The target is the tRNA-splicing endonuclease (endA) of Methanosarcina mazei.

Target sequence: MNLLKTQLKGDRVLAGKEAVAELYKTGYFGRPKDDGLELSLVEAAYLQSRGKLDIELEGKLLGFRAFFEQASLRQQNFELKYIVYKDLKERGYYVQPSAADFRVYPRGSHPGKSAAKIFVHVLSERQPLSVKLLQESVASAENVHKQFILAVVDEESDLTFYEIKSASPKGEMPEPFPAVKADATFLEDRVIAWDAEASGALYSRGFYGKMLDPERLQLSLVESLYLFSRGVIVVRDRKGKIFSFDEFVEKASEIEGSFLRKYSAYKALRDSGHVVKTGFKFGTHFRVYRKVESIEKIPHSEYLVNVIPEDYEFRLPVMSGAVRLANSVRKRMLFAVEKGEEVEYLDIGRVKM

Starting minibinder sequence: SPEVQEEIQKLLKEIQDLAKRAQEMGDPRAARLVQYLARWIKELLERLLETGDELLLELAKQMIKRLEQRVKQLEQQAEEG

A model of the two together, with the target as the first chain:
Amino acid sequence: MNLLKTQLKGDRVLAGKEAVAELYKTGYFGRPKDDGLELSLVEAAYLQSRGKLDIELEGKLLGFRAFFEQASLRQQNFELKYIVYKDLKERGYYVQPSAADFRVYPRGSHPGKSAAKIFVHVLSERQPLSVKLLQESVASAENVHKQFILAVVDEESDLTFYEIKSASPKGEMPEPFPAVKADATFLEDRVIAWDAEASGALYSRGFYGKMLDPERLQLSLVESLYLFSRGVIVVRDRKGKIFSFDEFVEKASEIEGSFLRKYSAYKALRDSGHVVKTGFKFGTHFRVYRKVESIEKIPHSEYLVNVIPEDYEFRLPVMSGAVRLANSVRKRMLFAVEKGEEVEYLDIGRVKM
Amino acid sequence: SPEVQEEIQKLLKEIQDLAKRAQEMGDPRAARLVQYLARWIKELLERLLETGDELLLELAKQMIKRLEQRVKQLEQQAEEG
Repeated sequence: MNLLKTQLKGDRVLAGKEAVAELYKTGYFGRPKDDGLELSLVEAAYLQSRGKLDIELEGKLLGFRAFFEQASLRQQNFELKYIVYKDLKERGYYVQPSAADFRVYPRGSHPGKSAAKIFVHVLSERQPLSVKLLQESVASAENVHKQFILAVVDEESDLTFYEIKSASPKGEMPEPFPAVKADATFLEDRVIAWDAEASGALYSRGFYGKMLDPERLQLSLVESLYLFSRGVIVVRDRKGKIFSFDEFVEKASEIEGSFLRKYSAYKALRDSGHVVKTGFKFGTHFRVYRKVESIEKIPHSEYLVNVIPEDYEFRLPVMSGAVRLANSVRKRMLFAVEKGEEVEYLDIGRVKM
Repeated sequence: SPEVQEEIQKLLKEIQDLAKRAQEMGDPRAARLVQYLARWIKELLERLLETGDELLLELAKQMIKRLEQRVKQLEQQAEEG
């Protein structure tokens, strides 16, 4: 019994009309054309590996190695795309190769039943990932109500899948404190609020800072600037001179790298009703609570947050480490992207396909 | 109060003008600093409208004055560089 004969042309593999019935109608491989079936290079390699077709180039039959080498020359990242395609097919998915890597149907669905619901983008762990490109890709998928998945191929060809979504986290904390102008002093690398009543209220109801003793409150620099900007505290130097806002920012920026960027995310999260604390113990900028009712019953924080500029490029091993750590402590990992005066969030989590 | 609301609108226009001057300097760090200061003052004025606390108005005026001095300083530095 002869295998289907096909021709490698450009970045496609062309098969005759008989392939439509044998490959397309049985498995939804390729794209039907007037004179036959057009296969992508990954589909052709997969089908050749399964003994379903032969591939010729200029009259010469290509074995799997020869075809694979030709495909590698003709398509960027062909090897990575083949690894991901083969894995998804072996898991039982219907997969349509496209210019944006893969469109994938959920389990129990196929092209004849519904639209593809999943977009998969393929990267090596060694490749940088632009945050701007990622945001555009996620937005494009979400605009048509599709899930966006990043498939990362490591050096041993093992796969890790990440779901990436835009997020709009909203908390449930009540309105902020009134502008009481409580006295505070900038000392070394933090701020101390001196008034016992204000400090107690900020700690026990606002969940700001940490009590130094029963009467005095230690505040971080982002906490201090937030409270100062709302008139809740007045910050003085050691000689009693009141800081201006720009003097505070200047001093804080000498102490803490990327202070204004971190503050923008801190402010955005607090303004949207969250409790925000340092994420230092988790290697992140912040840990974030949707709601805290009392200091005696502090729930687990819901998010870990890192703040990044809009021109950021992920190093995938670093991204993977952050996502894995958040998962190990049962939290979601958010990346707060500073875009001018606004902050946009990416929720990145590992998923099983 | 109508008089306080009119004063707030005047202050908001002053902040907008200062932010425009900072962007025209072509220094991204200076423009960003002025944007944060301007946003902070706008929020302080919104708290004034909510609470009626006239001390917030005086604080906002002090901050706008210092913001203007800072913008002038940054403009002078940009002209030297």

All structures and binding effects described here are predicted by computation, and none has been measured.

The first trial makes three swaps in the binder's second helix: Tyr36 to Trp, Trp40 to Met and Glu43 to Tyr. The variant ranks as poorly as the starting design, which remains the baseline, the best design so far and the one on which the next trial builds. Neither has a reliably predicted position on the target, so there are no contacts to interpret.

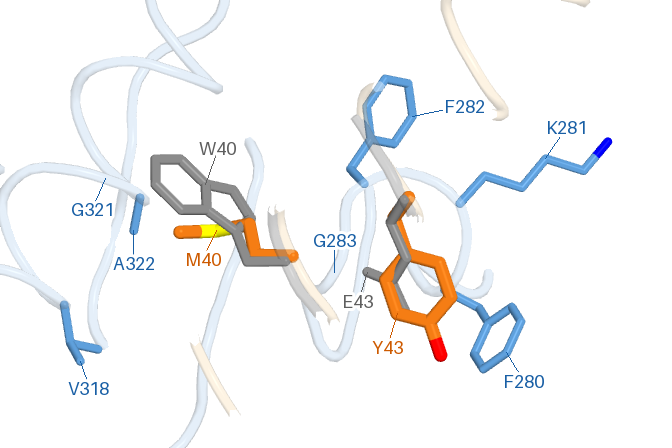
Trp40 to Met and Glu43 to Tyr near target Phe280, Lys281 and Phe282, with the old binder laid onto the new pose, old side chains in gray, new ones in orange and target residues in blue. Throughout, dashed lines are the polar contacts of just the one model drawn; the text counts only contacts that most of the models share.

The second trial combines Glu43 to Leu in helix 2 with Leu55 to Thr and Leu56 to Trp in helix 3. The ranking is just as poor, and the baseline stays. Exposed leucine and tryptophan can anchor an interface when they meet a matching surface, but this variant still finds no convincing place to dock.

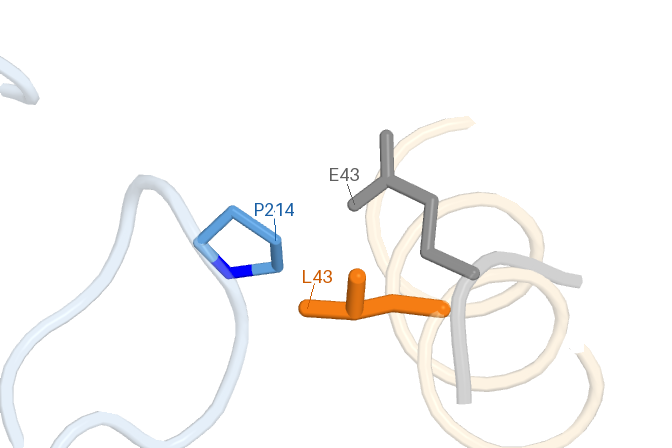
Glu43 to Leu near target Pro214, with the old binder overlaid on the new pose.

Next come Glu43 to Tyr and Arg47 to Phe, one turn apart on the binder's helix 2. This pair also ranks level with the start and is dropped. Two charged side chains become aromatic, yet the binder's placement remains uncertain.

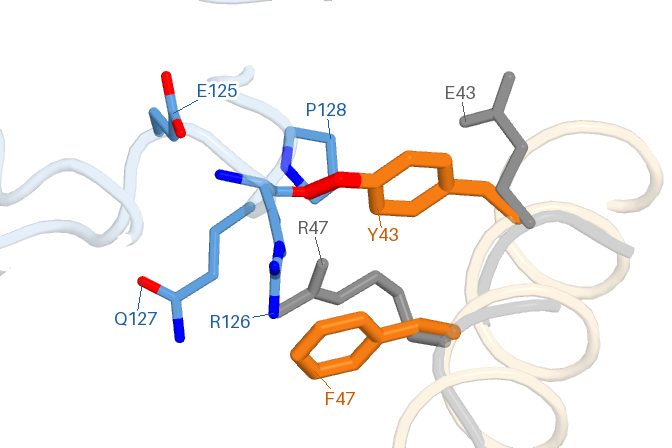
Glu43 to Tyr and Arg47 to Phe near target Glu125, Arg126, Gln127 and Pro128, with the old binder overlaid on the new pose.

The fourth trial swaps Tyr36 to Phe and Arg47 to Lys, both in helix 2. It ranks better and becomes the baseline. The first swap removes a hydroxyl from an aromatic ring, and the second keeps a positive charge on a smaller group. With the pose still unresolved, contacts cannot explain the gain, and neither swap can be credited alone.

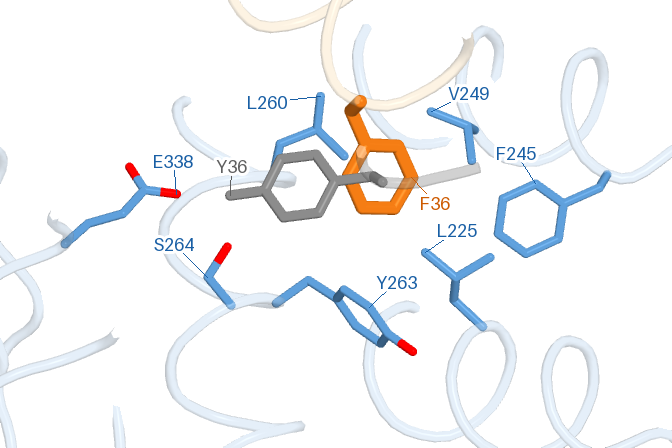
Tyr36 to Phe among target Leu225, Phe245, Val249, Leu260 and Tyr263.

In the fifth trial, Phe36 to Tyr is paired with Glu50 to Tyr, farther along the same binder helix. The variant underperforms the baseline in silico and is set aside. It restores the hydroxyl at position 36 and removes a negative charge, but there is no dependable pose to show what either change does.

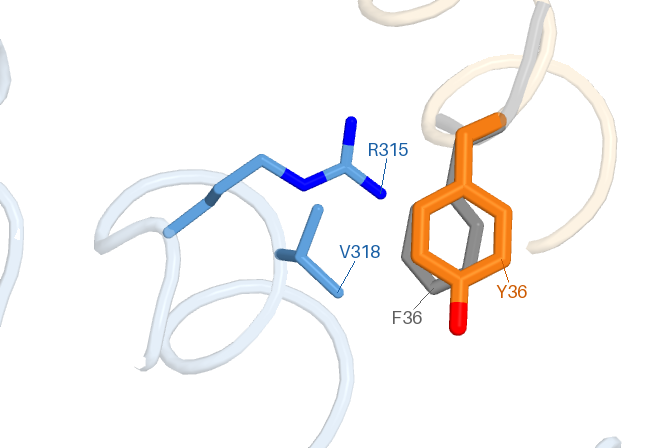
Phe36 to Tyr near target Arg315 and Val318, with the old binder overlaid on the new pose.

The sixth trial swaps Arg32 to Asn, Arg39 to Asn and Trp40 to Val. It ranks worse, so the baseline holds. The binder's helix 2 loses two positive charges and a large ring, and both asparagine and valine are relatively poor helix formers. Any of this might contribute, though the docking is too uncertain to say.

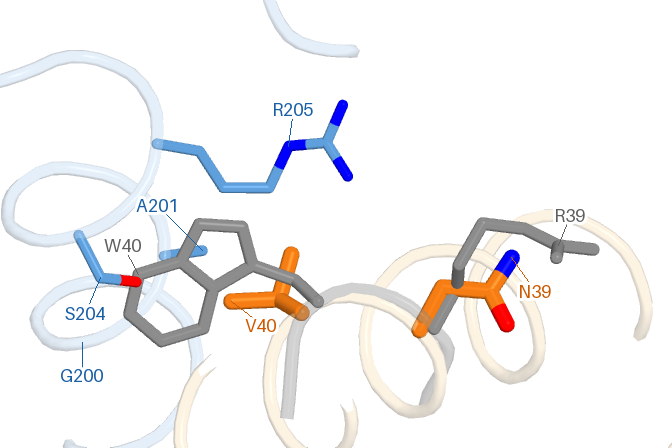
Trp40 to Val and Arg39 to Asn near target Ala201, Ser204 and Arg205, with the old binder overlaid on the new pose.

Phe36 to Tyr, Glu43 to Ala and Glu46 to Tyr make up the seventh trial, all on helix 2. This variant ranks worse and is discarded, again without a trustworthy pose. Both trials that restore the binder's Tyr36 underperform, which hints that phenylalanine is preferred there, although each carries other swaps.

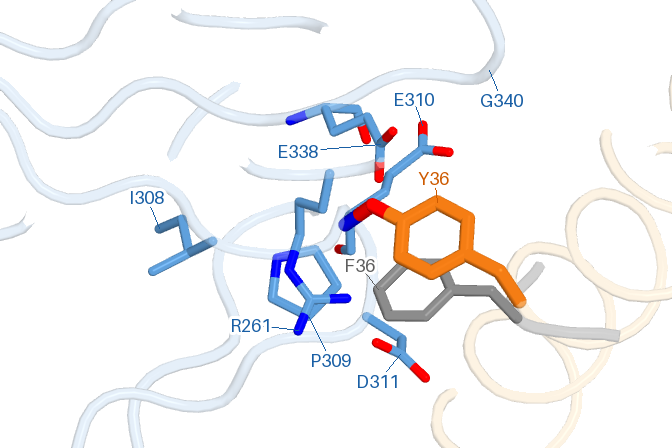
Phe36 to Tyr near target Arg261, Glu310 and Glu338, with the old binder overlaid on the new pose.

The eighth trial changes one face of helix 2 with Trp40 to Asn, Glu43 to Trp, Leu44 to Phe and Lys47 to Arg. It ranks far better, and all four swaps enter the baseline.

For the first time the binder has a well-defined pose. Its Asn40 hydrogen bonds to target Ser229 and Tyr263 and rests against Phe245, while its Trp43 lies against target Tyr263 and Lys267. Binder Phe44 meets target Ser229, Gly231 and Phe245, and its backbone hydrogen bonds to that of Ser229. The restored Arg47 contacts target Arg230 and hydrogen bonds to its backbone. A smaller residue at 40 may let the helix approach while the ring at 44 anchors it, but the trial does not separate these effects.

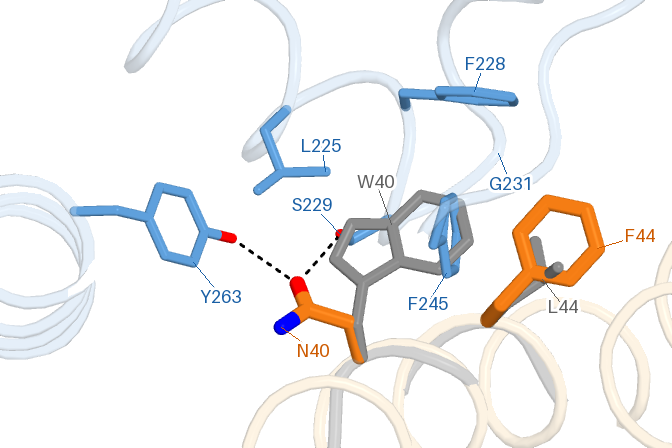
Trp40 to Asn and Leu44 to Phe near target Ser229, Gly231, Phe245 and Tyr263, with the old binder overlaid on the new pose.

The ninth trial swaps Val34 to Ile, Asn40 to Ile and Trp43 to Glu in the same helix. It outperforms the baseline in silico by a wide margin and replaces it.

Binder Ile40 gives up the asparagine's hydrogen bonds, keeps the contact with target Phe245 and adds Leu225. A nonpolar side chain plausibly suits these greasy neighbors better than an amide, which is costly to pull out of water. At binder position 43, the returning glutamate trades the tryptophan's packing on target Tyr263 and Lys267 for salt bridges with Arg230 and Lys267. Elsewhere, binder Leu37 gains contact with target Val249, and binder Met63 with target Phe228. Position 34 has no stable contact before or after. The better chemical match at 40 and 43 is a likely explanation, though no swap is tested alone.

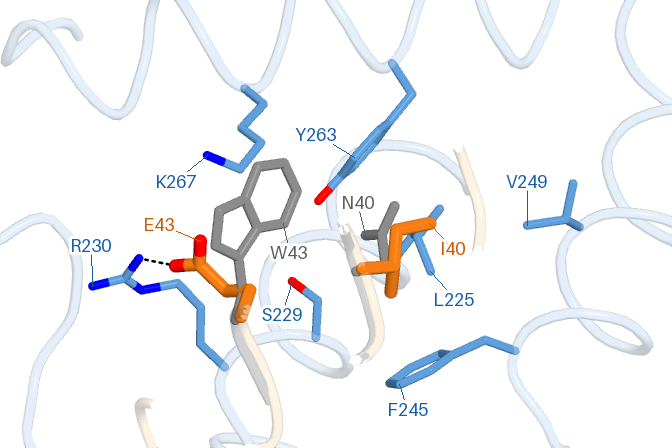
Asn40 to Ile and Trp43 to Glu with target Leu225, Arg230, Phe245 and Lys267.

The tenth trial pairs Thr51 to Tyr in helix 2 with Met63 to Phe in helix 3. The ranking is essentially unchanged, and neither is kept. Binder Tyr51 reaches target Pro178, where threonine had no lasting partner, and binder Asp53, Leu55 and Leu56 settle against target Lys181. However, Phe63 retains target Ser244 and Phe245 while losing Phe228, and binder Phe44 loses its backbone hydrogen bond to target Ser229. The gains and losses may cancel.

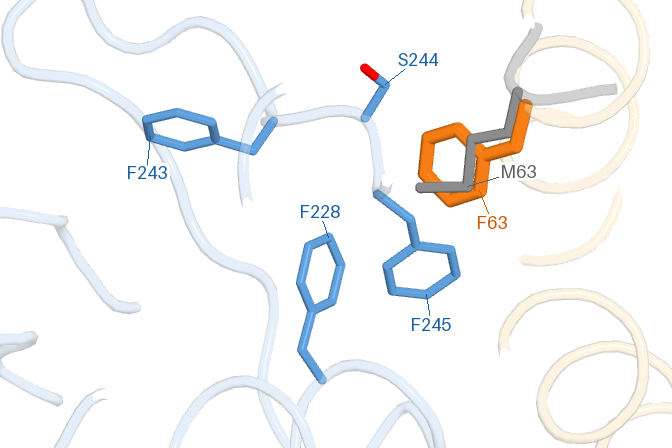
Met63 to Phe beside target Phe228, Phe243, Ser244 and Phe245.

The eleventh trial makes the Met63 to Phe swap alone. It ranks about the same, so methionine stays. This time the ring touches target Phe228, Ser244 and Phe245, just as methionine does. Binder Arg66 gains contact with target Ser244, but binder Glu43 loses its salt bridge to target Arg230, and the backbone hydrogen bond from binder Phe44 disappears again. Flexible methionine seems to cover this patch as well as a rigid ring can.

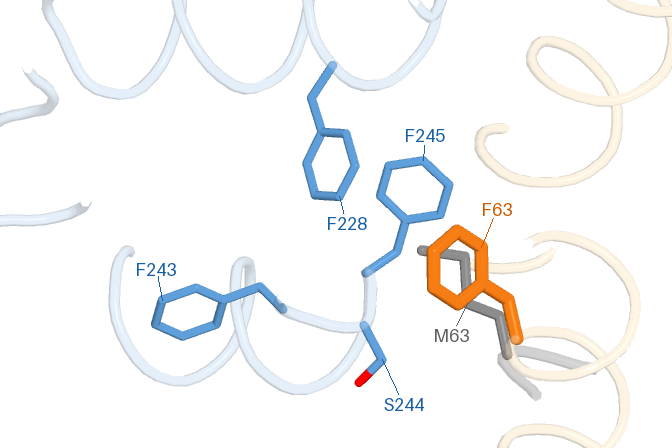
Met63 to Phe with target Phe228, Ser244 and Phe245.

The twelfth trial swaps Leu55 to Phe in helix 3. It ranks slightly better and is carried forward. The binder's leucine has no consistent target contact, whereas phenylalanine lies against target Lys181 and Ile242. A lysine can be a packing partner because its charge sits at the end of a hydrocarbon chain. Binder Asp53 and Leu56 also come against target Lys181. Similar lysine contacts bring no net gain in the tenth trial, so the ring's reach to Ile242 may account for the small benefit.

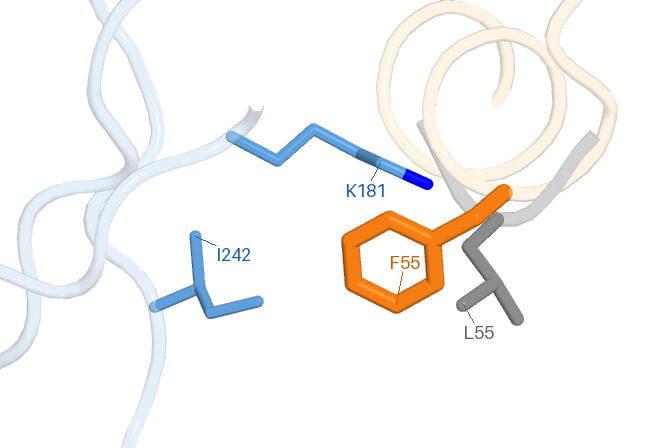
Leu55 to Phe beside target Lys181 and Ile242.

In the thirteenth trial, Gln35 to Arg in helix 2 accompanies Met63 to Phe. The result is a near tie, leaving the baseline in place. Neither residue at binder position 35 engages the target, and Phe63 keeps methionine's partners. Binder Arg39 gains a salt bridge to target Glu341 and binder Ile40 touches target Ser229, but binder Glu43 now sits near target Asp271, whose like charge may offset those additions.

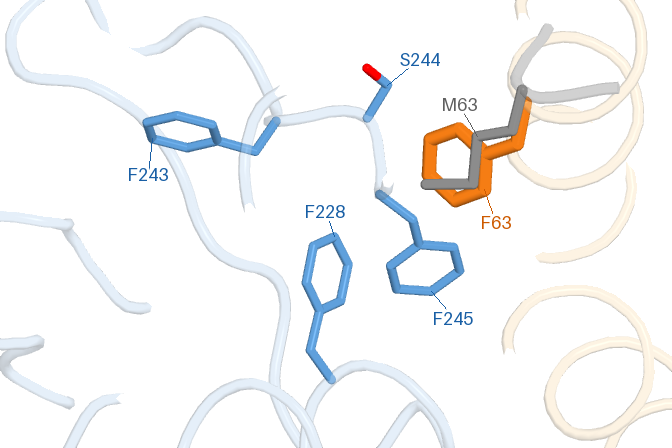
Met63 to Phe next to target Phe228, Phe243 and Phe245.

The fourteenth trial makes a single swap in helix 2, Phe36 to Ile. It underperforms in silico, and phenylalanine is retained. In the baseline, the ring nestles among target Leu225, Val249, Leu260 and Tyr263, whereas the shorter, branched isoleucine reaches only Leu260. Binder Arg32 also shifts toward target Gly340, leaving Leu260, the like charge of Arg261 and a salt bridge with Glu338, while binder Arg39 gains a salt bridge to target Glu341. The simplest reading is that this pocket needs the size and shape of a ring as well as nonpolar character.

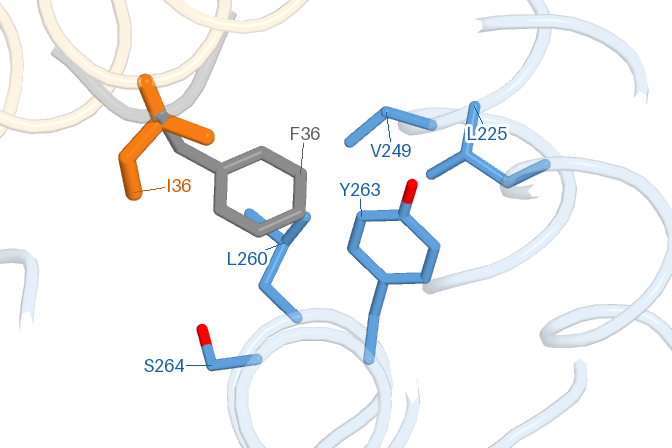
Phe36 to Ile among target Leu225, Val249, Leu260 and Tyr263.

The fifteenth trial combines Gln35 to Arg in helix 2 with Gln77 to Arg in helix 3. The ranking hardly moves, and the baseline stands. Neither glutamine has a steady partner to lose, but binder Arg35 only grazes target Glu341, and Arg77 finds no regular contact. Salt bridges appear from binder Arg39 to target Glu341 and from binder Arg70 to target Glu250. Such pairs may add little where water competes for the charges.

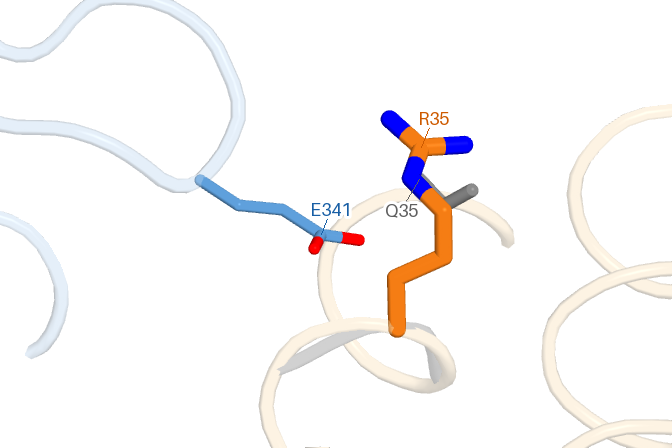
Gln35 to Arg beside target Glu341.

The best design overall comes from the twelfth trial. It ranks far better than the start and has a confidently predicted interface. Its net swaps are Val34 to Ile, Tyr36 to Phe, Trp40 to Ile, Leu44 to Phe and Leu55 to Phe, with Glu43 and Arg47 back as they began.

Final sequence: SPEVQEEIQKLLKEIQDLAKRAQEMGDPRAARLIQFLARIIKEFLERLLETGDEFLLELAKQMIKRLEQRVKQLEQQAEEG

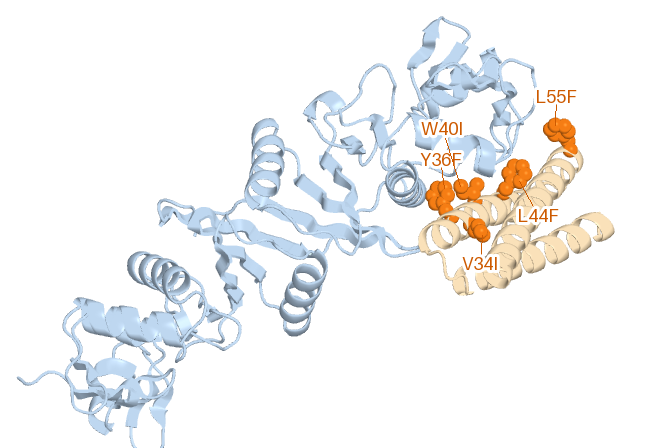
The whole final complex, with the target in pale blue, the binder in pale orange and the side chains that differ from the start as orange spheres.

Against this target, the predictions favor a nonpolar stripe along the binder's helix 2. Phe36 fills the pocket formed by target Leu225, Val249, Leu260 and Tyr263, while the aliphatic Leu37, Ile40 and Ile41 and the aromatic Phe44 gather around target Phe245. Helix 3 extends that surface: binder Leu59 and Phe55 cover target Ile242, with a slight predicted benefit from the ring at 55, and methionine and phenylalanine serve about equally at 63.

Around this core, the favored design mostly matches charges. Binder Glu43 pairs with target Arg230 and Lys267, and binder Asp53 with target Lys181, while binder Arg32, Arg66 and Arg70 meet the target's acidic Glu338, Asp246 and Glu247. The predictions argue against shrinking binder Phe36 to isoleucine and, more tentatively because other swaps come along, against tyrosine at 36 and a very bulky or polar residue at 40. They show no benefit from extra arginines at 35 and 77, where the binder has little or no contact with the target.